Designing a minibinder against a thioesterase family protein

The target is a thioesterase family protein from Alphaproteobacteria.

Target sequence: MNPIIRFVITLVSASLASRVGVDDVTRTRMRVLPNDLDLNLHMTNARYLAIFDIAGMEFMIRAGLGRLMVGRGLRPLIGGRMIRHRFGVRPFERFTVSTRVLCWDDKWFYLDQRMETGRGVAAVVLTKGLVRDAGRAQTVRPDELLRSIGAAREAPSITPEIARWLAAEQMLRVQDDC

Starting binder: DFEREFQFFVDILLIALDSPPKTMLRKLERLKEEVKKSSSGGSGFLYELVKAVIDLVRKKQNQ

Predicted structure:
């Protein structure tokens, strides 16, 4: 299957699936395609991240953001990611990407995504992302976004792994961060 | 050209995200015909993509 076809089919399937709440876990089923592998039959780092993006889009569509992205011009943006690889995937191997929101603050959502196979979890990623309103040229606060999709609730506490990740990320600051 | 092909791709996603299930097939069938009419060669990919989406929607609606 062509990667573009996989992307479109996954998004259409998500639009037909039952809605999820912000506390739910989505599971996006895929298979390792030849185009996902390099000459050593290993999936490249960039391909892992693209696959996790497809799964993240399923969560967003099923959470009710799909219509807002179309109707209000809301755009998800990735602010940072940390990936831990555990073992390599094999050609044509079936896998499931689980996606869940861990917590959020006044700007960012923090997600845990896992590539699950019959042999265990091949990779884990922490993602921080935000939603931008292109029409208003401003970032949408997570609490405001959740309210707009009928999912308002008090944010969970920032988890220790996210707190430590953010502290380490500060060591990568560029000039305009200070 | 590229801009027209990109618009068809966007149209597939808009139909999937915004249409009730009952009208989604009708809209996709119409889009398939538009892609067929506008393909001046080489765009068999978009036609096959719309066909694959229609098959997916039909399969889902029969469950």
């Amino acid at each position: 299957m062509n990667p573009i076809i996989r992307f479109v089919i996954t998004l259409v399937s998500a639009s037909l699936a039952s809605r999820v709440g912000v506390d739910d876990v989505t599971r996006t089923r895929m298979r390792v395609l030849p185009n996902d592998l390099d000459l050593n039959l290993h999936m490249t780092n960039a391909r892992y991240l693209a696959i996790f993006d497809i799964a993240g889009m399923e969560f967003m569509i099923r959470a009710g953001l799909g219509r807002l992205m179309v109707g209000r011009g809301l755009r998800p943006l990735i602010g940072g990611r940390m990936i831990r690889h555990r073992f390599g995937v094999r050609p044509f191997e079936r896998f499931t990407v689980s996606t869940r929101v861990l917590c959020w603050d006044d700007k960012w959502f923090y997600l845990d995504q896992r590539m699950e196979t019959g042999r265990g979890v091949a990779a884990v990623v922490l993602t921080k992302g935000l939603v931008r309103d292109a029409g208003r040229a401003q970032t949408v606060r997570p609490d405001e976004l959740l309210r707009s999709i009928g999912a308002a609730r008090e944010a969970p506490s920032i988890t220790p792994e996210i707190a430590r990740w953010l502290a380490a990320e500060q060591m990568l600051r560029v000039q305009d961060d200070c | 050209d590229f801009e027209r092909e990109f618009q068809f791709f966007v149209d597939i996603l808009l139909i999937a995200l915004d249409s009730p299930p009952k009208t989604m097939l009708r809209k996709l069938e119409r889009l398939k015909e538009e892609v067929k009419k506008s393909s001046s060669g080489g765009s068999g990919f978009l036609y096959e993509l719309v066909k694959a989406v229609i098959d997916l929607v039909r399969k889902k609606q029969n469950q």

All structures and changes in binding described here are computed predictions, not laboratory measurements.

1. The starting binder is our first working design. Its L13 rests against target L11, and its A52 grazes target I9. Is there any binding penalty from L13F with A52F? Prediction: Yes, a penalty, so neither is kept. The candidate cannot be placed reliably on the target. The added rings may crowd the interface, though either could be responsible.

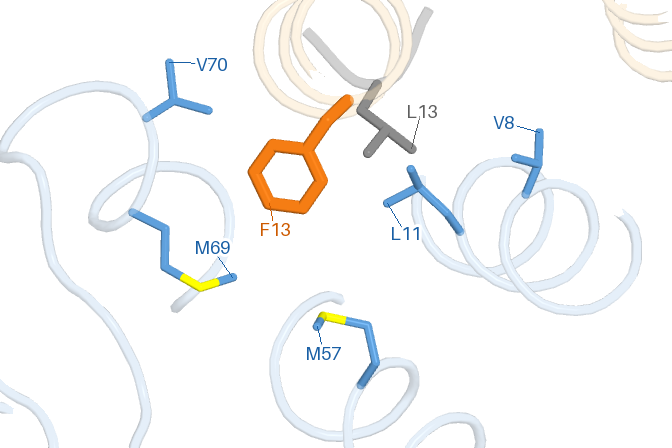
Binder L13F is shown near target V8, L11 and V70, with the old side chain gray, the new one orange and target residues blue. Here and below, any dashes link polar atoms that lie close in one sampled model; the text follows the consensus of the predictions, so the two can differ.

2. Binder D18 forms a salt bridge with target R67, and K60 lies against target L16. For binding, is D18L with K60R an improvement or a regression? Prediction: Neither; it performs on par, and the working design stays. L18 meets target V70, which binder L17 lets go, while R60 still touches target L16. Nonpolar contact may offset the lost charge pair.

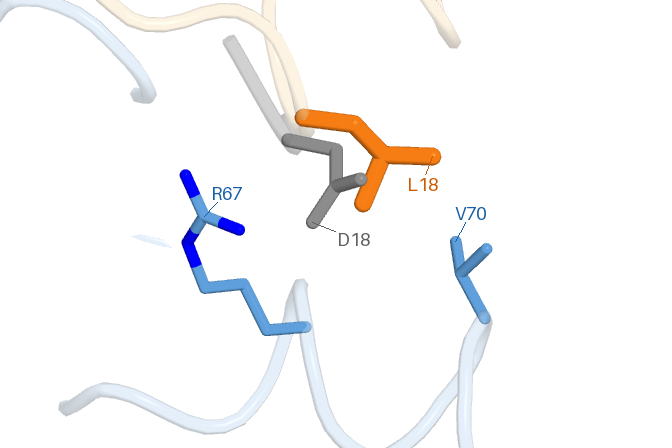
Binder D18L is shown with target R67 and V70.

3. Binder L17 contacts target I61 and V70, R30 has no lasting partner, and A52 skims target I9. Would L17F, R30K and A52E hurt the binder's grip? Prediction: No, binding should hold steady, and none is adopted. F17 adds target S15 and G66, E52 settles against target I9, and K30 stays free. These extra contacts bring no evident gain.

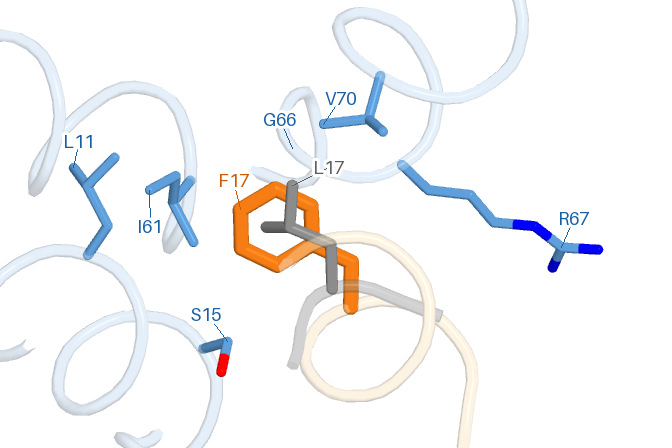
Binder L17F appears among target S15, I61, G66 and V70.

4. Binder A16 touches target V12 and hydrogen-bonds through its backbone to target S15. Binder M24 meets target L16, and L56 covers target I9, V12 and S13. Any penalty from A16Y, M24I and L56M? Prediction: Yes, binding suffers, and all are dropped. No trustworthy complex emerges. Tyrosine may be too large for alanine's place, but its effect is not isolated.

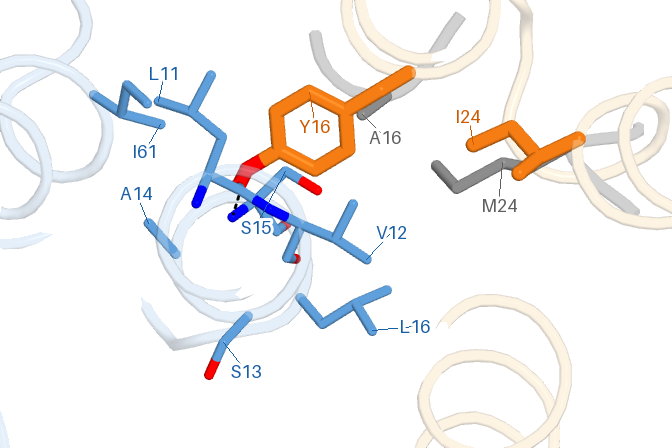
Binder A16Y and M24I are shown with target V12, S15 and L16.

5. Binder F9 touches target I4, L14 touches target V70, and L17 touches target I61 and V70. Do F9I, L14E and L17P make an improvement or a regression? Prediction: A regression in binding, so the working design stands. The bound arrangement is uncertain. Proline is a natural suspect, since it lacks the backbone NH that helps hold a helix together.

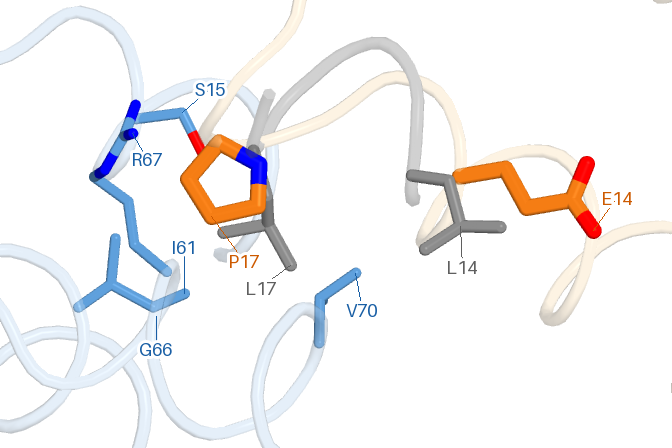
Binder L17P and L14E appear beside target I61, R67 and V70.

6. In the binder's third helix, F45 lies on target N2, I4 and I5, and L56 on target I9, V12 and S13. Would F45L with L56N loosen the grip? Prediction: Yes, it would weaken binding, and the pair is discarded. The new contacts cannot be read with confidence. Both mutations remove nonpolar surface, which this largely hydrophobic stretch of target probably needs.

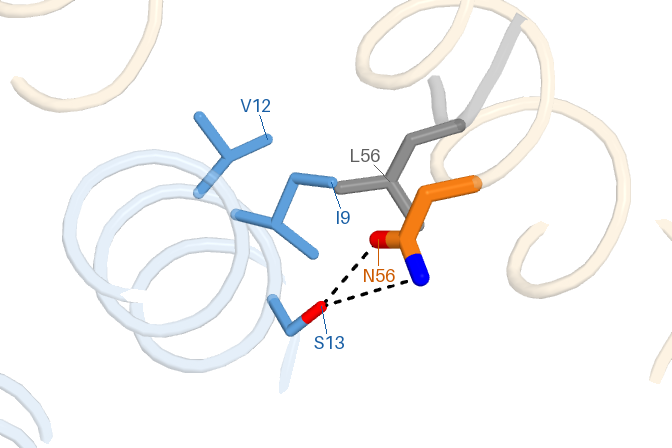
Binder L56N is shown with target I9, V12 and S13.

7. Binder L17 sits against target I61 and V70, and V53 against target V12. Is there a binding cost to L17R with V53E? Prediction: Yes, a large one, and neither goes forward. The candidate finds no dependable position on the target. A likely reason is that charged groups pay heavily for leaving water to face nonpolar side chains.

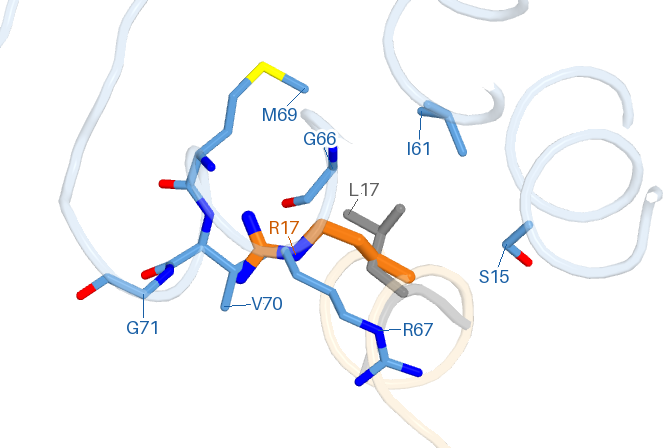
Binder L17R, overlaid on the working design's pose, is shown near target I61, R67 and V70.

8. Binder D18 pairs with target R67, while A52 only brushes target I9. Is D18E with A52W a step forward or back for binding? Prediction: A step back, leaving the working design unchanged. How it would dock is unclear. Glutamate preserves the charge, so suspicion falls on tryptophan, especially as candidate 1 also put a ring at position 52.

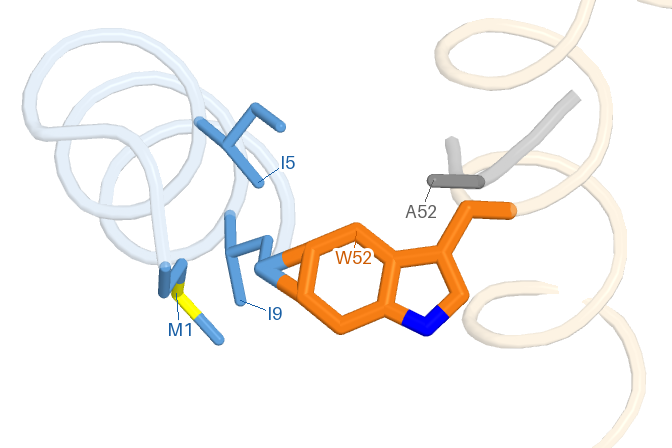
Binder A52W appears with target M1, I5 and I9.

9. Binder L56 spans target I9, V12 and S13. Would L56F alone hurt the grip? Prediction: No, it would improve it, and this becomes the working design. F56 keeps the same partners, and binder V53 gains target I9. Binder L17 gains target S15 but loses I61 and V70, and binder A16 loses its hydrogen bond. The gain belongs to this one mutation, perhaps because a broad ring covers the target helix better.

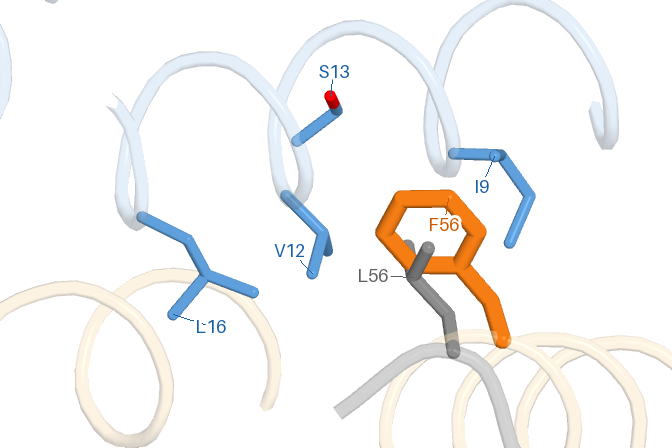
Binder L56F is shown with target I9, V12, S13 and L16.

10. Binder L14 contacts target V70, A16 contacts target V12, and F56 contacts target I9, V12 and S13. Any binding penalty from L14I, A16K and F56K? Prediction: Yes, a severe one, so all are rejected. No credible bound structure results. The lysines probably put charge where the target offers mostly hydrocarbon and no acidic partner.

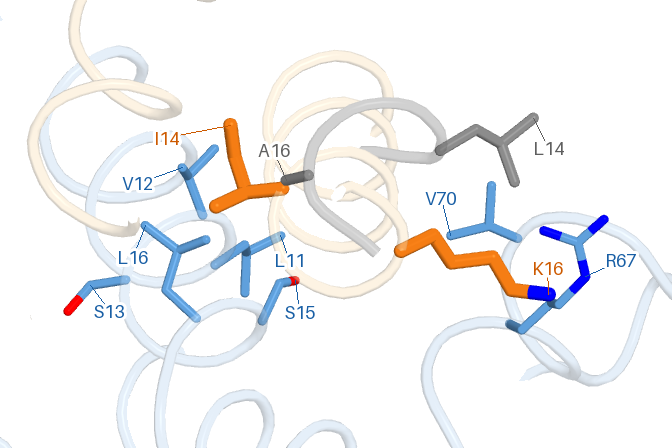
Binder A16K and L14I, overlaid on the working design's pose, appear near target V12, S15 and V70.

11. Binder F2 makes no consistent target contact, and V10 just reaches target V70. Is F2N with V10E an improvement or a regression in binding? Prediction: An improvement, and both join the working design. Binder N2 remains unengaged, while E10 lies against target V70 and forms a salt bridge with target R75. That makes V10E the likelier contributor, although F2N is not tested separately.

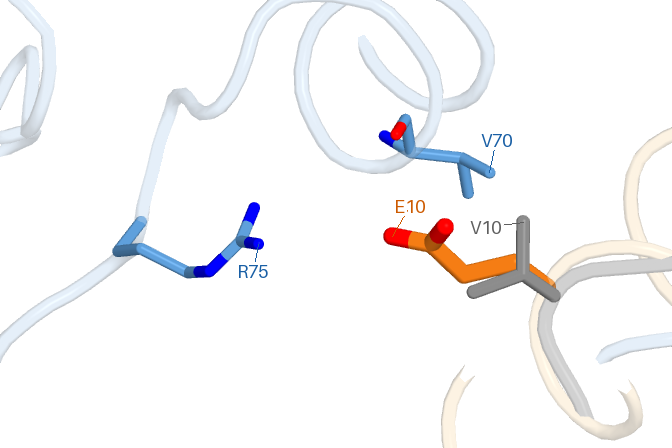
Binder V10E is shown with target V70 and R75.

12. Binder A16 meets target V12, L17 now meets target S15 and G66, and F56 meets target I9, V12 and S13. Would A16I, L17F and F56H weaken the hold? Prediction: Yes, greatly, and the working design stays. The interface is too uncertain to describe. Since candidate 3 tolerates L17F, crowding at position 16 or a more polar ring at 56 seems the better explanation.

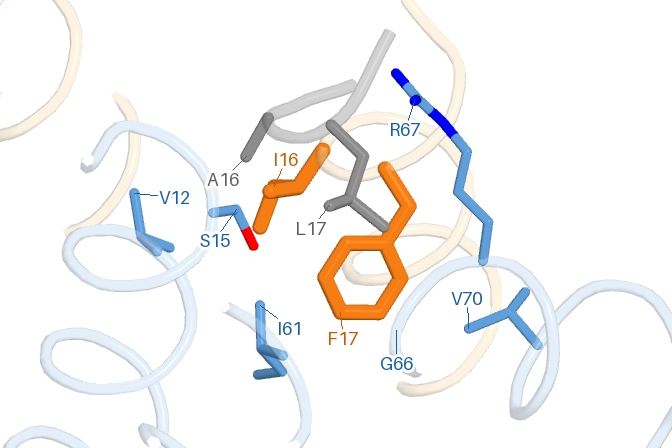
Binder L17F and A16I appear among target V12, S15, I61 and V70.

13. Binder L17 touches target S15 and G66, the loop residue S19 has no regular partner, and A52 lightly brushes target I5 and I9. Any binding penalty from L17F, S19N and A52Q? Prediction: None; it's a bonus, and all are carried forward. F17 adds target I61 and V70, Q52 rests on target I5, and N19 stays free. Binder K60 regains target L16, while E10 loses its salt bridge. The ring may help by restoring contacts lost in candidate 9, but the credit cannot be divided.

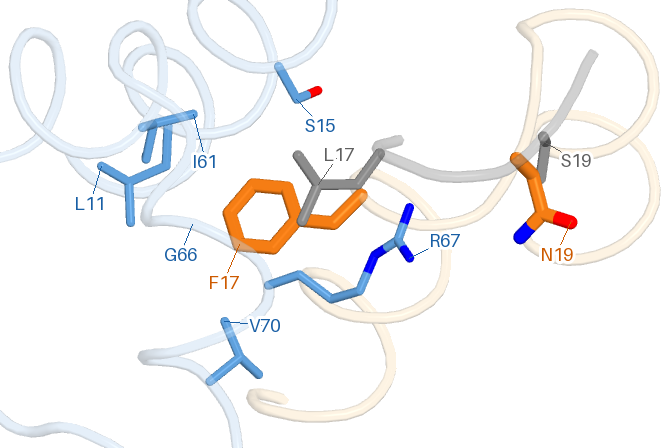
Binder L17F and S19N are shown with target S15, I61, G66 and V70.

14. Binder F9 now leans on target V8, and K22 has no stable contact with the target. Does F9I with K22E advance binding or set it back? Prediction: It advances it, and both enter the working design. Binder I9 keeps target V8, E22 finds no partner, and binder V53 loses target I9. The contacts do not explain the gain. They do show that isoleucine can fit here, suggesting that candidate 5 suffers from its other mutations.

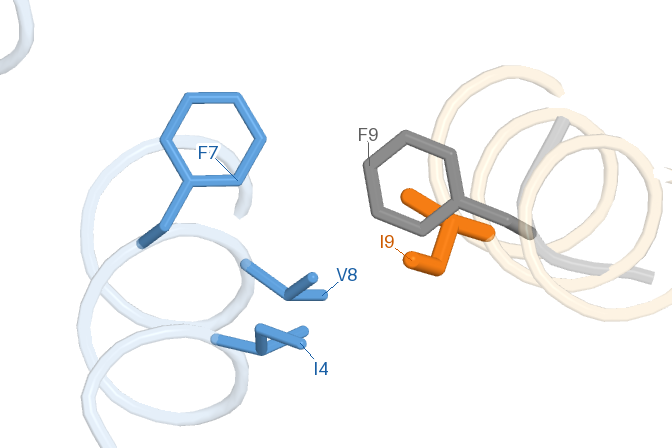
Binder F9I appears beside target I4, F7 and V8.

15. Binder F56 now covers target I9 and S13, and K60 lies along target L16. Would F56L with K60S hurt the grip? Prediction: Yes, it would weaken binding, so neither is kept. L56 touches target I9, V12, S13 and L16, but S60 hardly reaches that last residue. Binder I9, E10 and F17 lose target V8, V70 and S15, respectively. The result agrees with the preference for phenylalanine in candidate 9, though the shorter side chain at 60 may also matter.

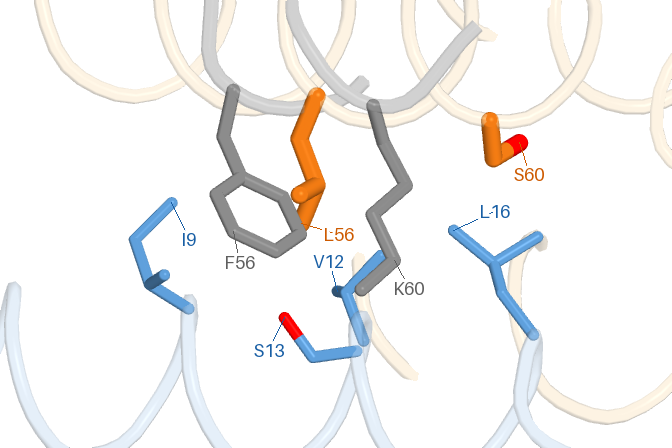
Binder F56L and K60S are shown with target I9, V12, S13 and L16.

The best design overall is candidate 14, which carries F2N, F9I, V10E, L17F, S19N, K22E, A52Q and L56F. It is predicted to bind far better than the starting binder, and its interface is modelled with confidence.

Final binder: DNEREFQFIEDILLIAFDNPPETMLRKLERLKEEVKKSSSGGSGFLYELVKQVIDFVRKKQNQ

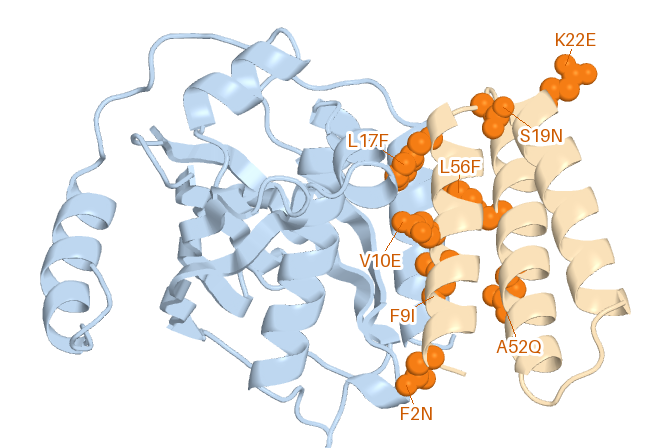
The final complex shows the target in pale blue and the binder in pale orange, with side chains that differ from the start as orange spheres.

So what does this target want from a binder? The predictions favor a mostly nonpolar face built from the binder's first and third helices. On the third, F45, L49, V53 and F56 cover the target helix from I4 to S13, and phenylalanine at 56 is the only gain traced to a single mutation. On the first, binder I9 meets target V8, a small A16 meets target V12, and L13, L14 and F17 gather around target V70. Binder M24 and K60 lay long side chains against target L16.

Polar residues suit the margins: binder E10 by target V70, Q52 by target I5, and D18 by target R67, although that salt bridge appears replaceable. The predictions disfavor candidates with larger residues at binder position 16, aromatic rings at 52, proline or arginine at 17, a charge at 53, or polar and charged residues at 56. Each of these warnings is inferred from mutations made in combination.